# A nanobody against 5-methylcytosine-specific restriction enzyme A

The starting design was a nanobody modelled against a helix and a neighbouring strand and loop of this Bacillota enzyme, or possibly one domain of it. Nobody measured binding; all structures and effects here came from a prediction model.

Target: MPNKDDFLKEIQKLLNGAKSKGASYIDINSGEVHRSLGGYPGKKHAMPSCCDAMYELMKDNDEIISAPQSGKGASLTIRYYI

Starting nanobody, numbered sequentially rather than by an antibody scheme: EVQLVESGGGLVQPGGSLRLSCAASGYTSSIIFMGWYRQAPGKGREFVAAIVGPSYITYADSVKGRFTISRDNSKNTVYLQMNSLRAEDTAVYYCAAFTRANLSTFYWGQGTQVTVSS

Structure prediction before any mutation:
Amino acid sequence: MPNKDDFLKEIQKLLNGAKSKGASYIDINSGEVHRSLGGYPGKKHAMPSCCDAMYELMKDNDEIISAPQSGKGASLTIRYYI
Amino acid sequence: EVQLVESGGGLVQPGGSLRLSCAASGYTSSIIFMGWYRQAPGKGREFVAAIVGPSYITYADSVKGRFTISRDNSKNTVYLQMNSLRAEDTAVYYCAAFTRANLSTFYWGQGTQVTVSS
């Protein structure tokens, strides 16, 4: 099961990849991130940790594109500006 | 540490309106989620509305179109404008928040009673 540090590393990797391609932003979805590292979907998952990593890396000018009612769930999508 | 204080609850007739306020104090610049939950007698606490990040707003289906969440210029206070109130809206309304600085802690206010009765 991935932990928060694993999610932080994956998100940072995605951000660095977008920067190297010259993108002005990247939209990252929590469900896709967790799925890519494994353990989701499933009975036990670490979606709150994935969302916590996404919020931790969010800067003041970044945007919430969608969010679940709890604020932490598979529909969380953040637009990170590069 | 964030402290949340609700106000604005009261007794109102069906079809009436109330405006709830939630004032946040302490380390408020890191608030990333701020919103409202409610708990009716004998029921669990349920989501009502929230602001996530700078401007993303979400509502429970049961209140959509009747309730409006908003935030003041300082972003330290959120409001819940409740219109077209119904008996089933009767509950204790709680303000809730989490911060970027402490993502593992969901902060709660003490609640404010809303009663919709003729």

The nanobody's I32, V52, F98 and L103 gathered around the target's helical Y55, and R100 formed a salt bridge with target D60. Nanobody Y56 lay along the target strand, while F33, F47 and Y59 met the target's Q69–G71 loop.

## CDR3 on the target helix

The binder bearing F33L+L103S was predicted to engage the target far less tightly than the parent sequence, here the starting design. F33 in CDR1 had rested on target S70 and G71. L103 in CDR3 had covered target D52, Y55 and E56, with a backbone hydrogen bond to K72. Both replacements offered less nonpolar surface, but with no reliable pose, neither could be singled out.

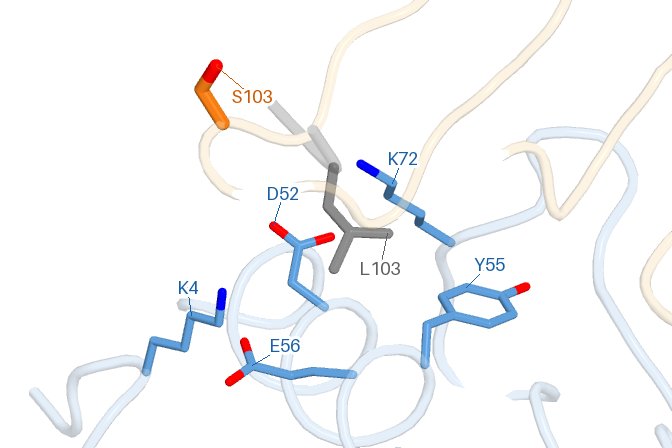
L103S overlaid on the earlier pose near target D52, Y55 and E56, with the old side chain gray, the new one orange and target residues blue. Throughout, dashed lines are the polar contacts of just the one model drawn; only those that persist from model to model count as bonds in the text.

The modelled interface for G53F+L103F was also much worse than the parent's. G53 in CDR2 had only grazed target I64, and L103 had sat against the helix. Either new ring might have crowded its surroundings, or losing glycine might have strained CDR2, but the placement was too uncertain to tell.

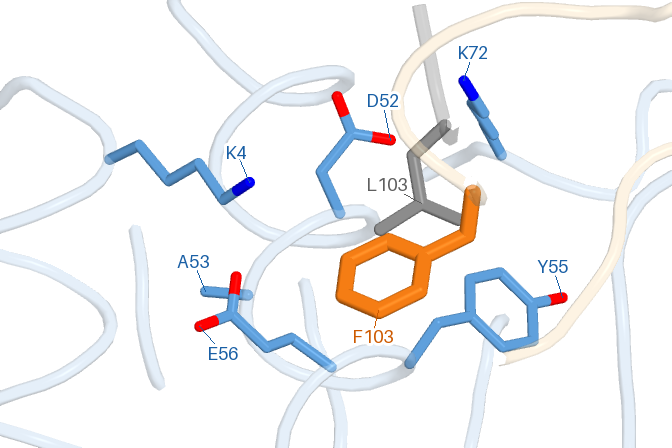
L103F beside target D52, Y55, E56 and K72.

Predicted binding strength for F98R+L103P was far lower than for the parent, and no convincing pose emerged. F98 in CDR3 had packed against target Y55, G71 and K72. Arginine there would bring positive charge near that lysine, while proline at 103 would restrict the backbone that had bonded to it. Either could have been responsible.

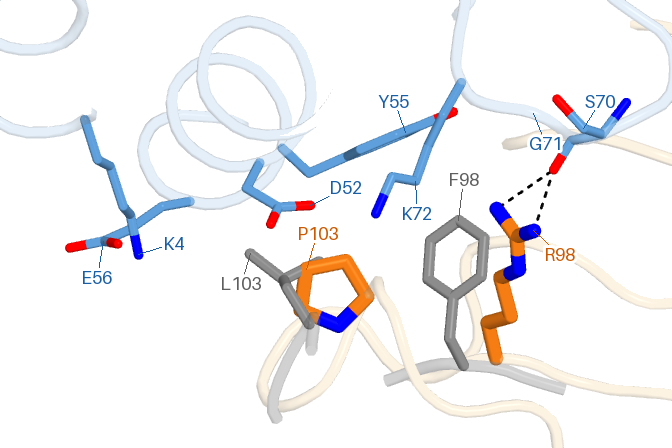
L103P and F98R with target Y55, E56, G71 and K72.

## CDR2 along the strand and adjoining loops

Computed binding after Y59L remained comparable, and the change was not kept. Y59 in CDR2 had made a backbone hydrogen bond to target Q69, whereas leucine hardly reached that residue. Neither the ring nor that bond appeared essential.

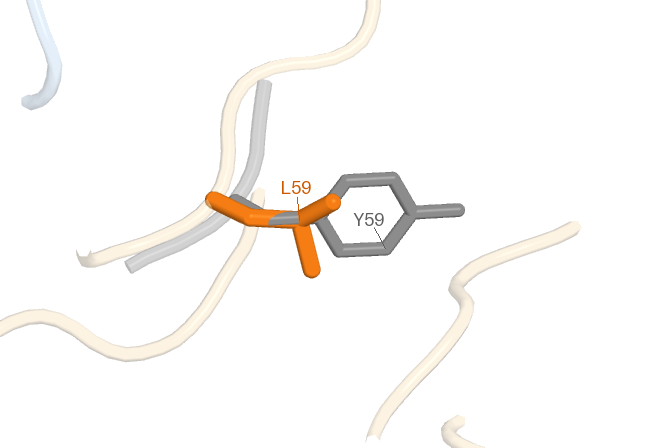
Y59L, with no target residue close enough to be drawn.

Y56N severely compromised predicted affinity. This CDR2 tyrosine had stretched across target I64, I65, S66 and A67, and without it the model found no dependable pose. A small polar amide probably could not replace a broad ring lying along the strand.

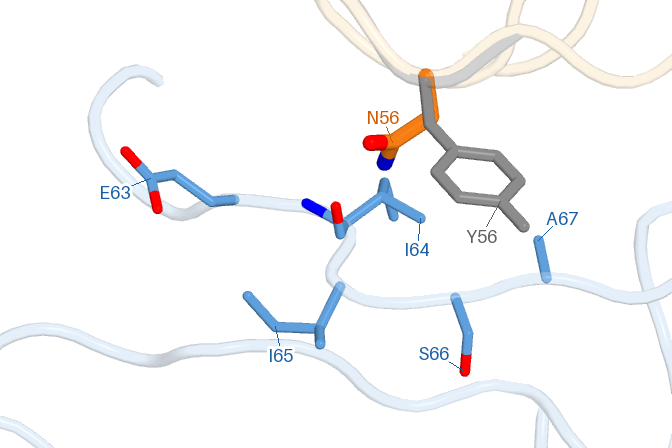
Y56N overlaid on the earlier pose, beside target I64, I65, S66 and A67.

The binder bearing P54R+F106M was expected to hold the target more tightly, and it became the parent sequence. P54 in CDR2 had only brushed target M58 and D62. Arginine hydrogen-bonded to the backbone of target D60 and formed a salt bridge with E63, a good chemical match for this acidic stretch. In CDR3, F106 had skimmed target S70, and methionine made no lasting contact. The contacts pointed to R54, although neither change was tried alone.

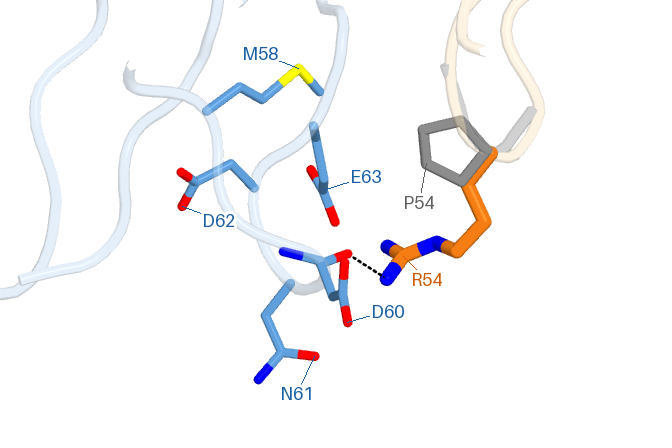
P54R among target M58, D60, N61, D62 and E63.

## Around target Y55

The predicted interface for V52F was far poorer than the new parent's. V52 in CDR2 had fitted against target Y55, I64 and A67. Phenylalanine kept I64 and A67 and reached G71, but lost Y55. Although nanobody R54 gained packing on target E63, F33 came off S70 and G71. The ring was probably too bulky to fit without displacing its neighbour.

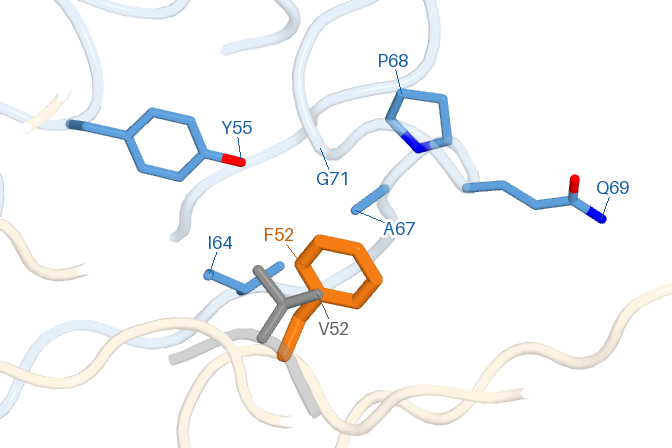
V52F with target Y55, I64, A67 and G71.

Binding strength for V52M+F98Y seemed much lower in the model, which gave no trustworthy pose. Both original residues had touched target Y55. A longer chain at 52 or an extra hydroxyl at 98 could have disrupted that packing, but their effects could not be separated.

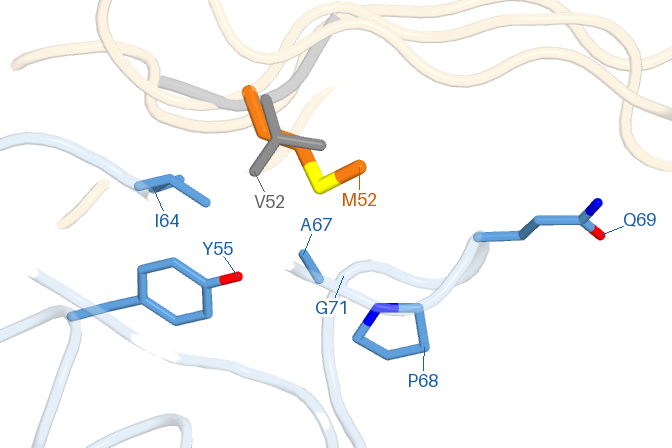
V52M near target Y55, I64 and A67.

Predicted binding deteriorated sharply after F98L. Phenylalanine had spanned target Y55, G71 and K72, while leucine retained only K72. Hydrophobicity alone was apparently insufficient, and the ring's reach was probably needed to bridge helix and loop.

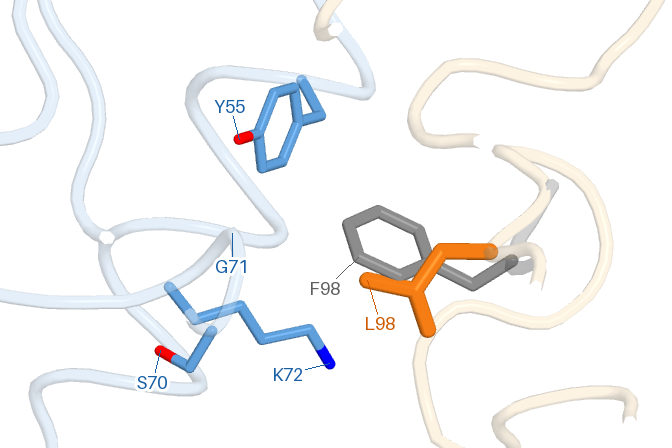
F98L with target Y55, G71 and K72.

R100K boosted predicted affinity and was carried forward. In the parent containing R54, this CDR3 arginine no longer made its original salt bridge and had only fleeting contact with target Y55, E56, M58 and D60. Lysine packed on E56 and hydrogen-bonded to the backbones of E56 and M58. Its compact ammonium group may have suited the carbonyls at the helix end better than arginine's flat tip.

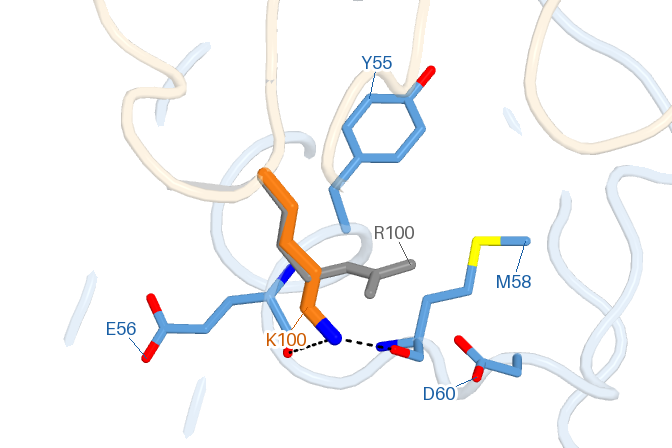
R100K beside target Y55, E56, M58 and D60.

The binder bearing I32F was modelled as engaging the target much less tightly than the parent. I32 in CDR1 had packed on target Y55, and phenylalanine added M58. Nanobody Y56 and K100 also gained hydrogen bonds to the backbones of target A67 and Y55, respectively. However, F98 lost target Y55, V52 lost A67, and R54 lost a bond it had by then made to the D62 backbone. The larger side chain seemed to disturb packing that mattered more than the additions.

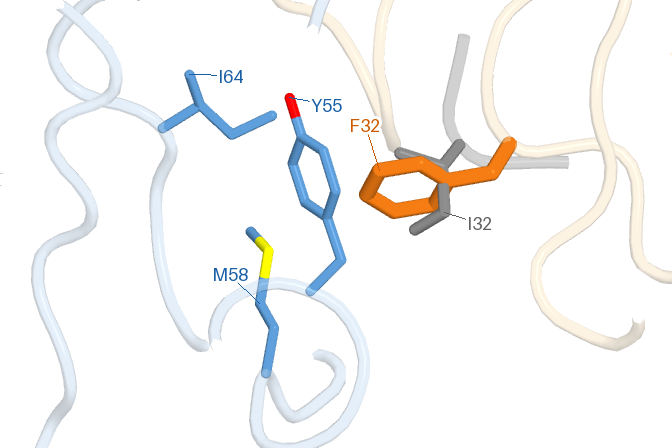
I32F near target Y55, M58 and I64.

## CDR1 against the Q69–G71 loop

The computed interface for F33Y was better than the parent's, so tyrosine joined the parent sequence. It preserved phenylalanine's packing on target S70 and G71, added packing on Q69, and hydrogen-bonded to the Q69 backbone. The hydroxyl plausibly supplied a polar anchor while the ring continued to cover the loop.

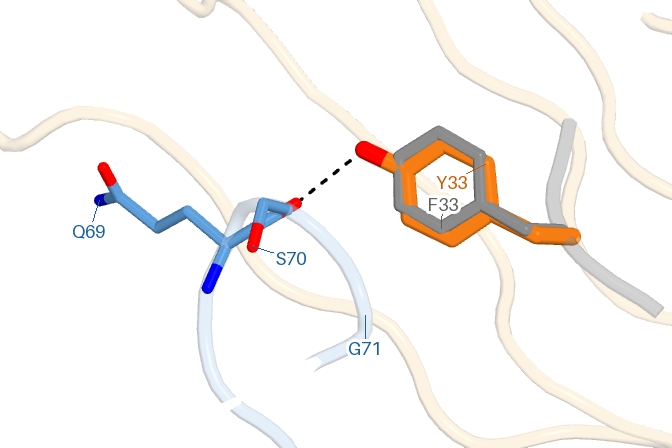
F33Y against target Q69, S70 and G71.

Predicted binding strength for Y33K fell far below the parent's, with no credible pose. Lysine can donate hydrogen bonds, but it lacks the flat face that both phenylalanine and tyrosine had laid on this loop. Its charge, near target K72, may also have been unwelcome.

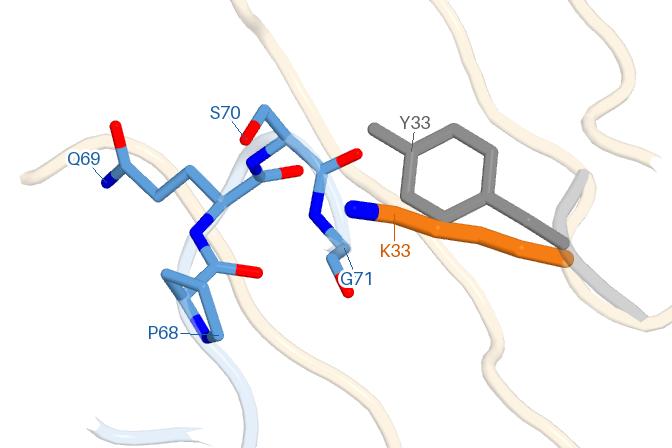
Y33K overlaid on the earlier pose, beside target Q69, S70 and G71.

## Between the helix and the strand

Modelled binding after V52I stayed about level, and valine was retained. Isoleucine kept target Y55 and I64 but lost A67, whose backbone gained a hydrogen bond from nanobody Y56. Y33 lost its packing on target Q69, and R54 its bonds to the D60 and D62 backbones. The contacts did not explain why these losses cost so little, though isoleucine's valine-like branching may have helped it stay on Y55.

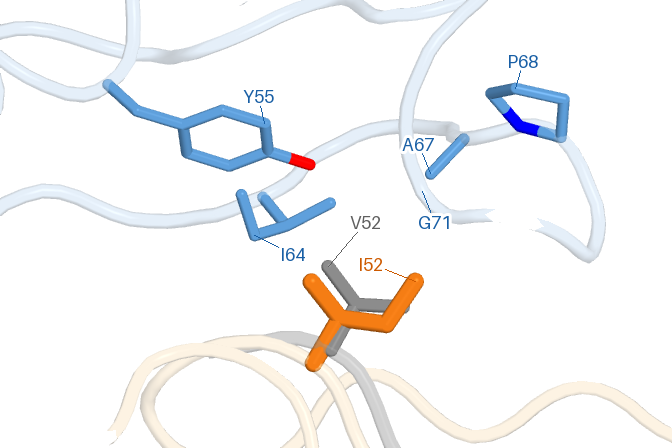
V52I with target Y55, I64 and A67.

V52L+K100D compromised predicted affinity. Leucine held target I64 but lost Y55 and A67. Aspartate gave up lysine's contacts with target E56 and M58, as might be expected of a carboxylate facing carbonyls and acidic side chains. Nanobody Y56 gained a bond to the target A67 backbone, while R54 lost its bond to D62 and F98 left G71. Both changes could have contributed.

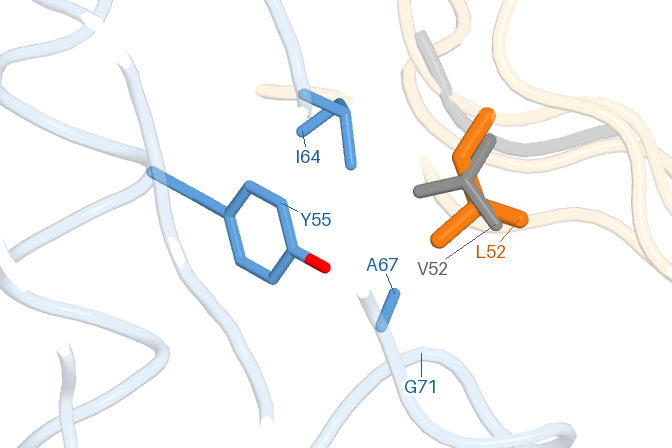
V52L near target Y55, I64, A67 and G71.

## CDR3 beside target K72

The binder bearing S104A was predicted to engage the target about as tightly as the parent, which was left unchanged. Serine and alanine at this CDR3 position both made only marginal contact with target K72, suggesting that the hydroxyl contributed little.

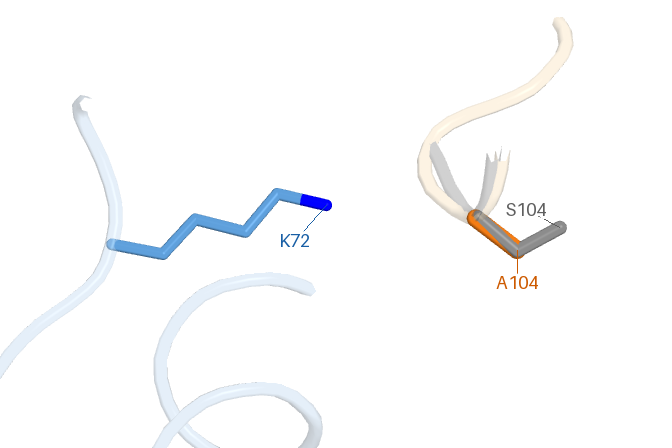
S104A beside target K72.

## What this target wants from a binder

The best design carried F33Y+P54R+R100K+F106M. It had a confidently modelled interface and was predicted to bind far better than the starting design.

Final nanobody: EVQLVESGGGLVQPGGSLRLSCAASGYTSSIIYMGWYRQAPGKGREFVAAIVGRSYITYADSVKGRFTISRDNSKNTVYLQMNSLRAEDTAVYYCAAFTKANLSTMYWGQGTQVTVSS

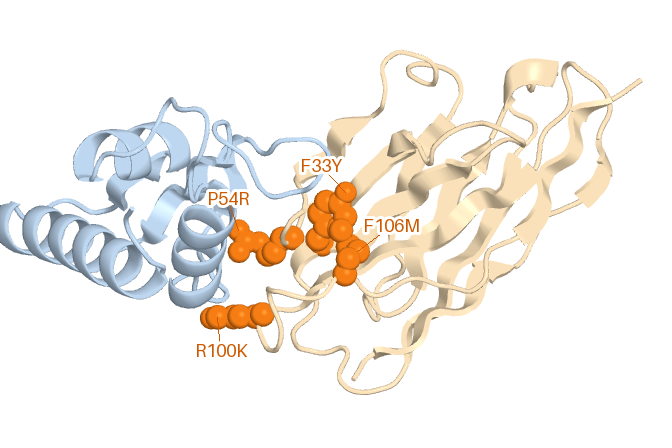
The final complex, with the target pale blue, the nanobody pale orange and side chains that differ from the start as orange spheres.

The predictions favored closely fitted hydrophobic residues around target Y55: isoleucine at nanobody position 32, valine or isoleucine at 52, and phenylalanine at 98. L103 belonged to this cluster too, although it was only ever replaced alongside another change. Tyrosine was preferred at 56, covering the target strand, and at 33, covering the Q69–G71 loop and bonding to its backbone, with framework F47 also on Q69.

Along the acidic edge, the models favored positive side chains that could reach the target backbone. Lysine at 100 served E56 and M58. Arginine at 54 ended up bonded along D60–D62 and paired with E63, though its benefit was never separated from F106M. Nanobody positions 59 and 104 tolerated the substitutions tried.

The predictions argued against phenylalanine at 32 or 52, against giving up the rings at 33, 56 or 98, and, less directly, against negative charge at 100. Extra contacts were no help when they came at the expense of the existing packing on target Y55.